Designing a nanobody against the RimO TRAM domain

The target is the TRAM domain of ribosomal protein uS12 methylthiotransferase RimO from Hydrogenovibrio crunogenus.

Target sequence: QAKIGKTIQVLVDEVDEEGAIARSKADAPEIDGMVFIPEGHHLNPGDFVEVEVFAADEYDLWATPVG

Starting nanobody, numbered sequentially along the chain: QVQLVESGGGLVQAGDSLRLSCAASGRISIGLRIAWFRQAPGKEREFVAAILWSVGRTYYADSVRGRFTISKDNAKNTVNLRMNSLKSEDTAIYYCAAGSAFYAPNYSDPDEYKYWGQGTQVTVSS

Predicted complex (target, then binder):
């Protein structure tokens, strides 16, 4: 997948004990799916965070917060 | 934990339709993904369809795309599999399964689903 290894900025939509679900910023419209952030439970809805993509399927991305 | 109970299986003729239901109870996380798998005698468990609960995104095996529709009912906490144009090769035990999308990017791998129902038999006669 071309997106694996890329760093993107996402807006956090929802958080629970397993992680966070986010969307990419509007300036990346070709990324129309969700971004799953495992162990992102420390994040807050409405946060803009920078994440690195480590997995993808035909719809969604999986990522981890950068630093 | 999540508990799953399947229903709706039975004996039908080729070309018929059938609807399976999976009642989910317990804790529903934002990463919950519910899938249907099936297993015919002598074969490995095969992915059929899945739905990501929070956003409603659906996934289908190529063998059922266009014939089967997975959906959810938030009011009843159920996931339904509407099976149209049934064929004899659709004969199998159908299992409902639940897993977390956070730790399981591969929606078609049965090893990525932690909770399973008991199964319901679907038999399609020619």
């Amino acid at each position: 997948q071309a997106k694996i290894g890329k760093t993107i900025q996402v807006l956090v939509d929802e958080v629970d004990e397993e992680g966070a679900i986010a969307r990419s910023k509007a300036d990346a419209p070709e990324i129309d799916g969700m971004v799953f952030i495992p162990e992102g439970h420390h994040l807050n809805p409405g946060d803009f965070v920078e994440v690195e993509v480590f997995a993808a399927d035909e719809y969604d991305l999986w990522a981890t917060p950068v630093g | 934990q999540v508990q799953l109970v399947e229903s709706g299986g039975g004996l039908v003729q080729a070309g018929d339709s059938l609807r399976l239901s999976c009642a989910a109870s317990g804790r529903i996380s934002i990463g919950l993904r519910i899938a249907w798998f099936r297993q015919a005698p002598g074969k490995e468990r095969e992915f059929v369809a899945a739905i990501l609960w929070s956003v409603g995104r659906t996934y289908y095996a190529d063998s059922v795309r266009g014939r089967f529709t997975i959906s959810k009912d938030n009011a009843k906490n159920t996931v339904n599999l509407r099976m149209n144009s049934l064929k004899s090769e659709d004969t199998a035990i159908y299992y409902c399964a639940a897993g977390s999308a956070f730790y399981a990017p591969n929606y078609s791998d049965p090893d990525e689903y932690k909770y399973w129902g008991q199964g319901t038999q679907v038999t399609v006669s020619s």

All structures and binding outcomes here are computed predictions, not experimental measurements.

Round 1. The binder takes R33D in CDR1 and F102W in CDR3. R33 only grazes target W62, while F102 lies against target residues E18 to I21 and F36 to P38. The pair is predicted to be tolerated, with no gain, so the starting design stays. W102 covers the same patch and hydrogen-bonds to target E18, although binder S100 loses its own bond there; D33 makes no lasting contact. The patch appears to have room for a larger aromatic ring.

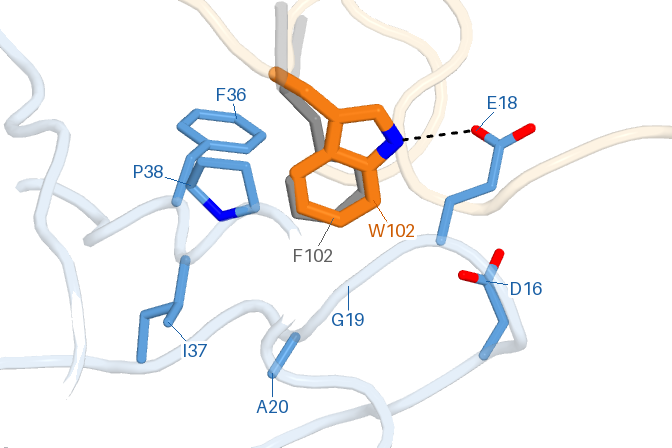
F102W beside target E18 to A20 and F36 to P38, with the old side chain gray, the new one orange and target residues blue. Each close-up shows one of several predicted models, with close polar atoms joined by dashes; a bond that most other predictions lack is treated as absent in the text.

Round 2. T58L and Y59R alter CDR2, where binder T58 brushes target Y59 and binder Y59 rests against it. Predicted binding is about the same, and neither mutation is kept. L58 has no stable contact, while R59 still meets the target tyrosine and forms salt bridges with target D57 and D60. The cost of stripping water from these charges may cancel the benefit of pairing them.

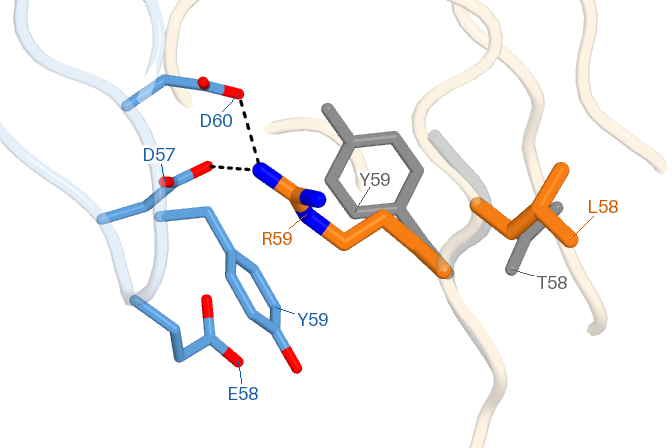
Y59R and T58L with target D57, E58, Y59 and D60.

Round 3. R27E reverses a CDR1 charge that pairs with target E17, and F102N replaces the ring lying across target I21, F36 and their neighbors. The variant is a poorer predicted binder and cannot be placed reliably on the target. Repulsion from E17 and loss of nonpolar packing are both plausible causes.

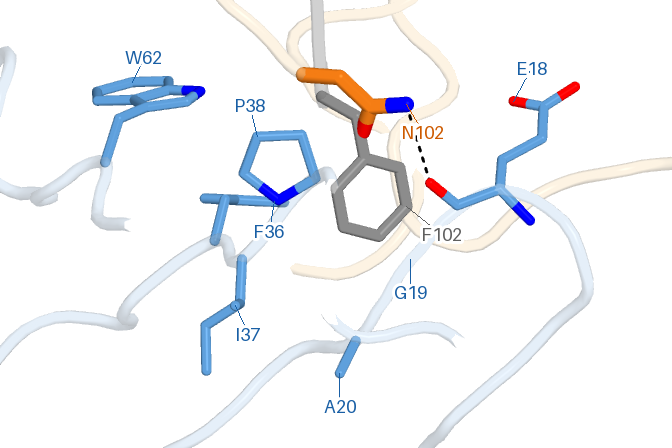
F102N with target E18 to A20, F36 to P38 and W62.

Round 4. S54P changes a CDR2 serine that skims target E14 and I21, and S100G removes a CDR3 serine hydrogen-bonded to target E18. Together they are predicted to be damaging. P54 remains marginal and G100 loses contact, while binder S29 and Y103 also lose their hydrogen bonds to E18. That weakened network may be responsible, though proline and glycine could also disturb the loops.

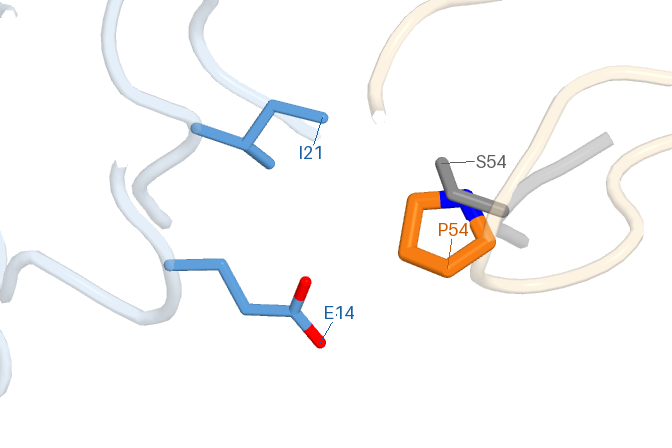
S54P near target E14 and I21.

Round 5. S100G again removes the serine bonded to target E18, now with R33N at the fringe of target W62. This is a far poorer predicted binder, with no dependable modelled complex. Both variants carrying G100 fall behind, whereas losing R33 is tolerated in round 1. This suggests that S100 matters, without explaining the size of the drop.

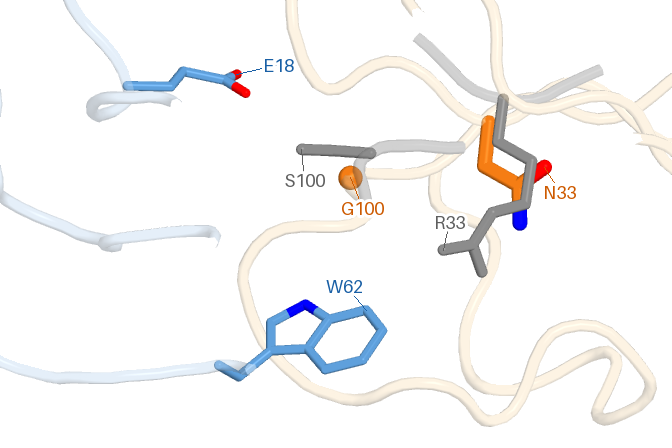
S100G and R33N with target E18 and W62.

Round 6. The mutations are S54I, A101M and P105A. S54 skims target E14 and I21; in CDR3, A101 touches target F36 and bonds through its backbone to W62, and P105 sits on target A55 and W62. The set is predicted to be neutral and is not kept. I54 stays peripheral, M101 adds target I21, and A105 gives up A55. Small gains and losses may balance, and the backbone bond survives the change of side chain.

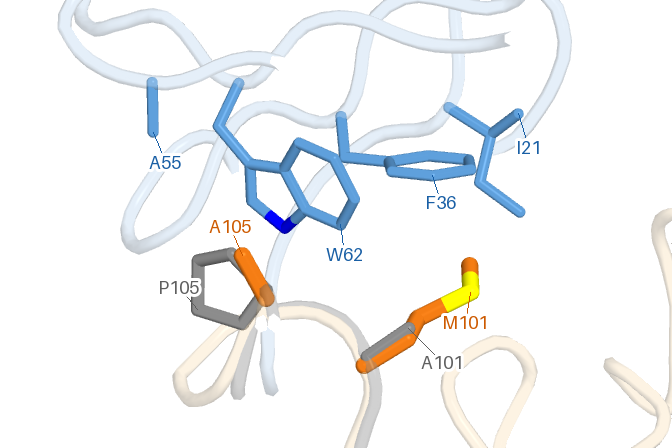
A101M and P105A with target I21, F36, A55 and W62.

Round 7. S29G removes a CDR1 serine hydrogen-bonded to target E18, and L52I reshapes a CDR2 side chain resting on target F36. The result is a better predicted binder and becomes the best design so far. G29 just brushes target D16, I52 still meets F36, and binder Y59 gains a hydrogen bond to target D57. These contacts do not clearly explain the gain; a freer CDR1 backbone or a better isoleucine fit could contribute.

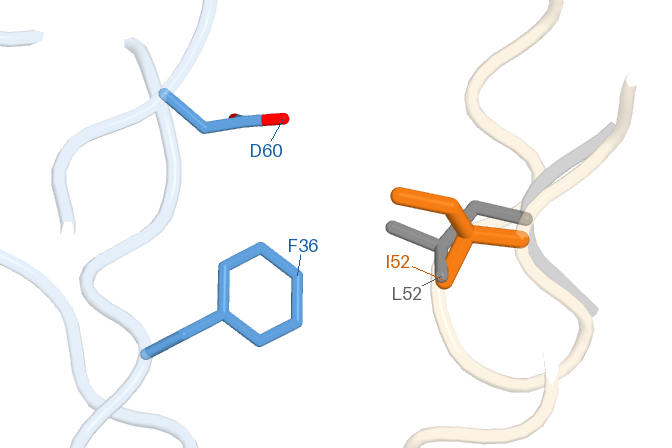
L52I with target F36 and D60.

Round 8. I30F, V55F and Y59F introduce three phenylalanines. In CDR1, I30 nestles against target E14, V15, D16 and I21, with a backbone hydrogen bond to D16. In CDR2, V55 touches target I21 and M34, and binder Y59 meets target Y59 and bonds to D57. The combination is predicted to be damaging. F30 keeps the same partners and F55 adds target F36, but F59 has no hydroxyl for the bond. That loss, or crowding by the new rings, may outweigh the extra contact.

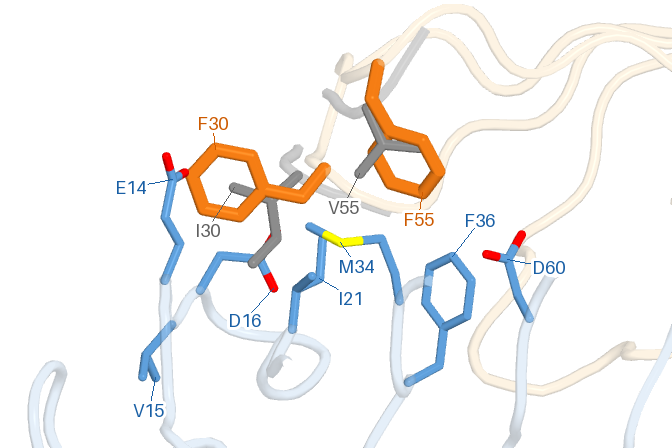
I30F and V55F with target E14 to D16, I21, M34 and F36.

Round 9. CDR3 receives G99V and P105F. G99 has no regular partner, and P105 lies on target A55 and W62. The pair is predicted to be advantageous and is carried forward. F105 spans target F54, A55 and W62, and the design improves even though binder Y103 lets go of target E18. Wider coverage of this aromatic surface is a likely reason, but V99, which stays off the target, may help shape the loop.

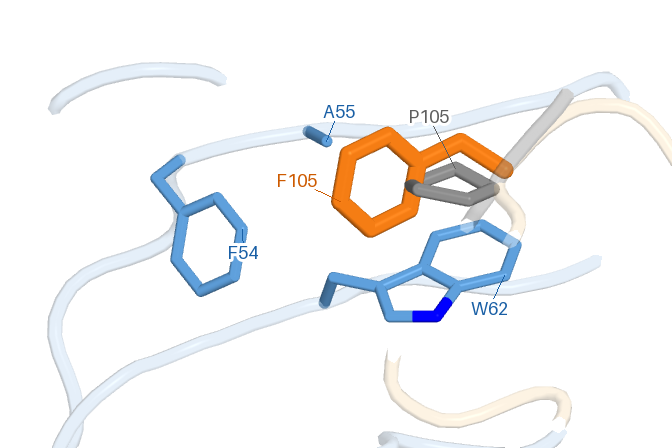
P105F with target F54, A55 and W62.

Round 10. R57M, F105Y and N106K come together. In CDR2, R57 touches target M34 and Y59 and forms a salt bridge with D60; F105 covers target F54, A55 and W62, and N106 has no lasting contact. This better predicted binder becomes the best design so far. M57 retains only M34, Y105 covers the same three residues, and K106 remains unengaged. The salt bridge is evidently dispensable here, but the contacts do not reveal which mutation helps.

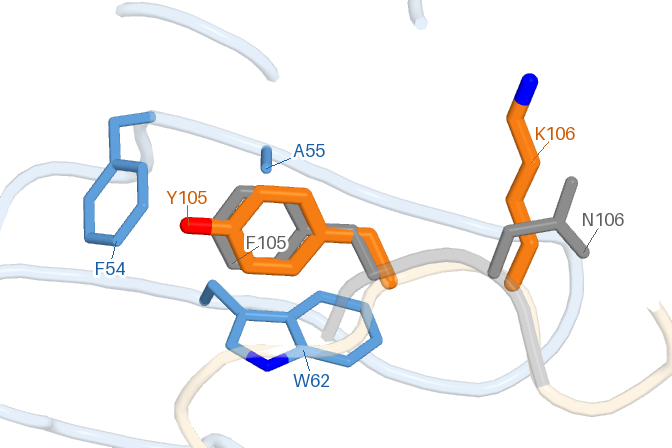
F105Y and N106K with target F54, A55 and W62.

Round 11. The binder takes I30Y, A104N and Y107K. I30 sits against target E14 to D16 and I21; in CDR3, A104 grazes target W62, and Y107 lies along target D57 to Y59, bonding to E58. The set is predicted to be severely damaging. Y30 loses I21, N104 stays marginal, and K107 trades the tyrosine's contacts for salt bridges with target D57 and D60. New charge pairs seem unable to make up for the lost packing.

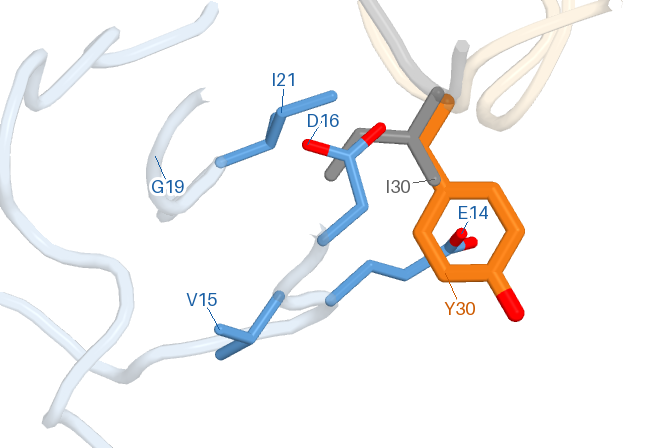
I30Y with target E14, V15, D16, G19 and I21.

Round 12. Y105P replaces the ring on target F54, A55 and W62, while S108G changes a CDR3 residue with no persistent contact. The variant is a poorer predicted binder than the best design so far. P105 reaches only W62, and G108 has no partner. The smaller footprint probably matters, in line with round 9, although glycine may also loosen the loop.

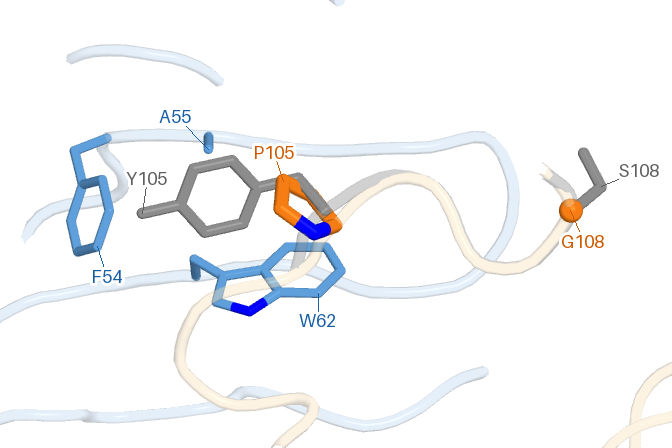
Y105P and S108G with target F54, A55 and W62.

Round 13. I30A shortens the side chain on target E14 to D16 and I21. With it come G31Q and A104G, at positions lightly touching target I21 and W62, respectively. A far poorer predicted binder results, and its position on the target is uncertain. Lost isoleucine packing could be the cause, as could altered loop shapes from removing one glycine and adding another.

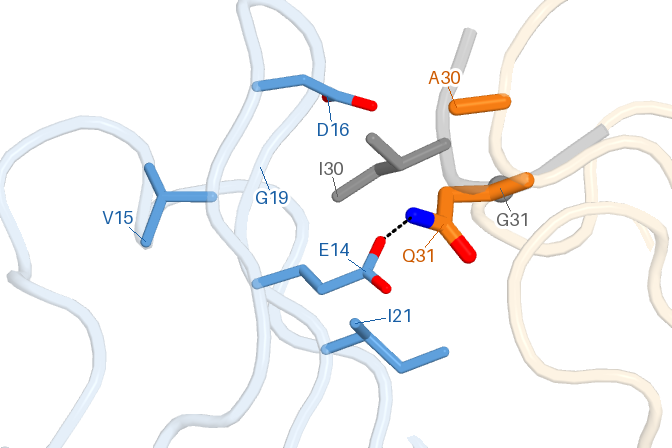
I30A and G31Q with target E14, V15, D16, G19 and I21.

Round 14. I30R puts a charge where isoleucine meets target E14 to D16 and I21, and Y103I replaces a CDR3 ring resting on target P38. The two are predicted to be damaging. R30 keeps its contacts with D16 and forms a salt bridge with E14, but leaves V15 and I21; I103 no longer holds P38. As in round 11, charge pairing appears to be a weak substitute for nonpolar contact.

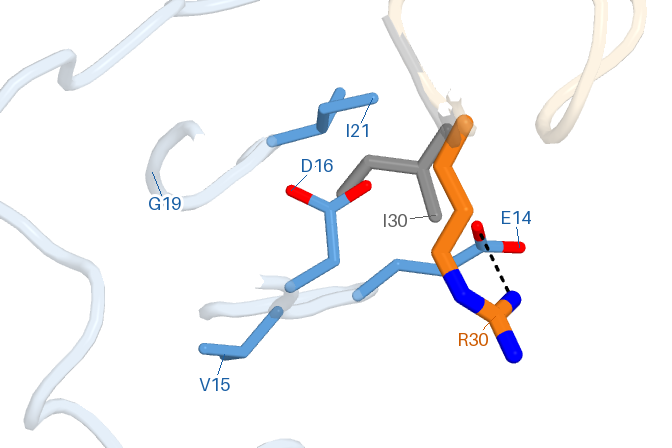
I30R with target E14, V15, D16, G19 and I21.

Round 15. Y59A, A104G and Y105S all shrink side chains. Binder Y59 lies against target Y59 and D60, now bonding to D60; A104 brushes target W62, and Y105 covers target F54, A55 and W62. This is a much poorer predicted binder. A59 loses contact, G104 remains marginal, and S105 keeps only W62. Removing two rings from the interface is the likely cause, though their shares cannot be separated from that of A104G.

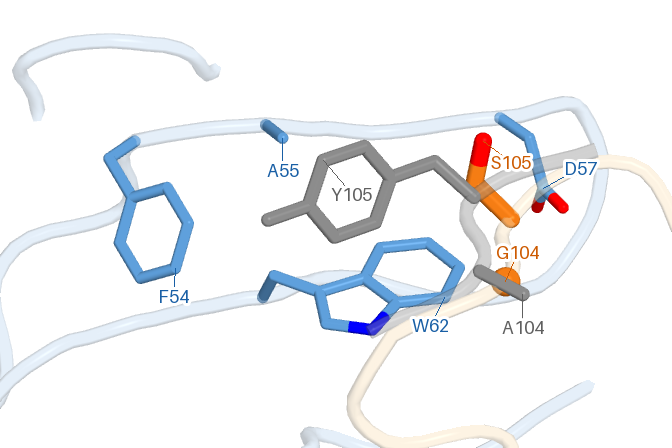
Y105S and A104G with target F54, A55, D57 and W62.

Round 16. I30L moves the branch point of the side chain on target E14 to D16 and I21, and S54Y enlarges a serine skimming E14 and I21. The pair is predicted to be damaging. L30 retains all the same partners, and Y54 finds none, so the contacts offer little explanation. The site may prefer isoleucine's exact shape, or tyrosine may fit CDR2 badly.

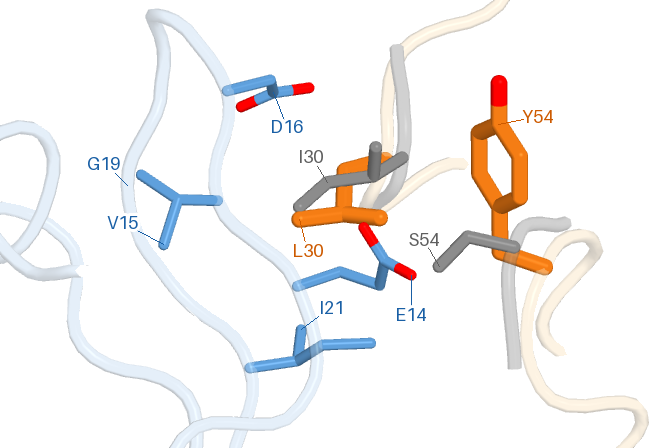
I30L and S54Y with target E14, V15, D16, G19 and I21.

Round 17. F102D and Y105V replace two CDR3 rings, the first on target E18 to I21 and F36 to P38, the second on target F54, A55 and W62. They are predicted to be strongly damaging, and no reliable binding arrangement emerges. Aspartate would bring a negative charge to a largely nonpolar patch beside E18, and valine probably covers less surface than tyrosine.

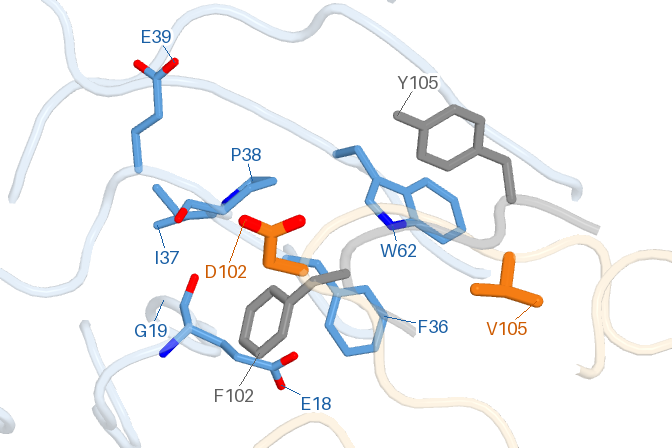
F102D and Y105V, laid onto the earlier design's pose, with target E18, G19, F36 to E39 and W62.

Round 18. The mutations are M57R, A104L and Y105P. M57 touches target M34, A104 grazes target W62, and Y105 covers target F54, A55 and W62. The variant is a poorer predicted binder. R57 regains its salt bridge with target D60, and binder R33 forms another there. L104 takes over the aromatic patch, while P105 loses contact and binder Y103 leaves target P38. A leucine reaching in from the adjacent position may shift CDR3 and stand in poorly for the ring.

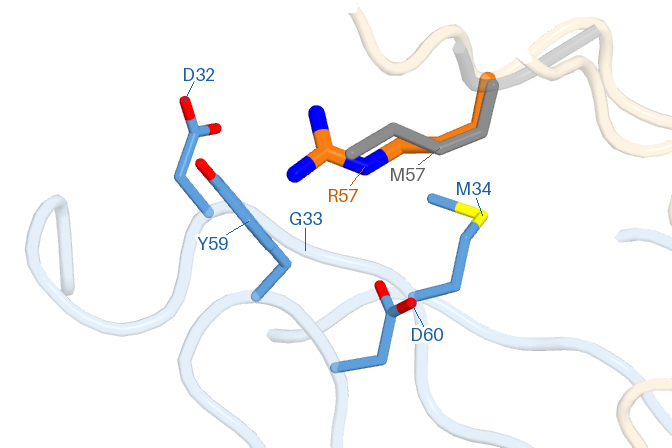
M57R with target D32, G33, M34, Y59 and D60.

The best design overall comes from round 10 and carries S29G, L52I, R57M, G99V, P105Y and N106K. It is a far better predicted binder than the start, with an interface modelled at moderate confidence.

Final sequence: QVQLVESGGGLVQAGDSLRLSCAASGRIGIGLRIAWFRQAPGKEREFVAAIIWSVGMTYYADSVRGRFTISKDNAKNTVNLRMNSLKSEDTAIYYCAAVSAFYAYKYSDPDEYKYWGQGTQVTVSS

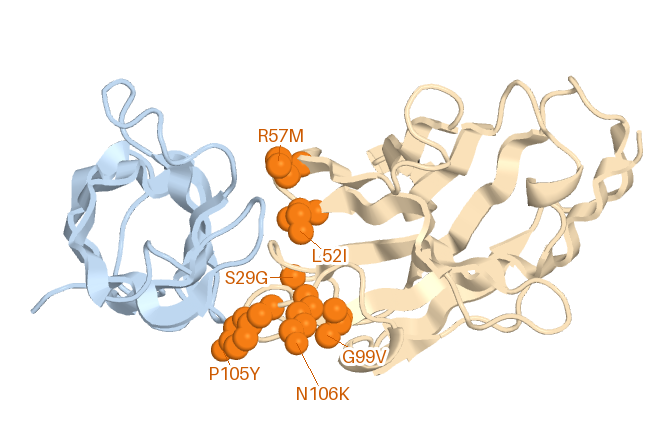
The whole final complex, with the target pale blue, the binder pale orange and side chains that differ from the start as orange spheres.

What the predictions favor is nonpolar packing on the target's strands, edged by polar contacts with its acidic loops. Because mutations always come in groups, the preference at each position is an inference. In CDR3, aromatic rings are favored at binder position 102, phenylalanine or tryptophan over target I21 and F36 to P38, and at 105, tyrosine or phenylalanine over target F54, A55 and W62. In CDR1, isoleucine is favored at 30, against target V15 and I21; every variant replacing it is a poorer predicted binder. In CDR2, the medium-sized nonpolar residues I52, V55 and M57 cover target I21, M34 and F36.

Around this core, the predictions favor keeping binder tyrosines 59 and 107 on the target loop from D57 to D60, and binder Y103 on target P38. They also favor retaining binder S100 for its hydrogen bond to target E18 and, less certainly, binder R27 opposite target E17. They argue against small or charged replacements for the key rings, against glycine at 100, and against trading packing for salt bridges. Although this target surface is rich in acidic residues, no variant that adds a salt bridge is a better predicted binder.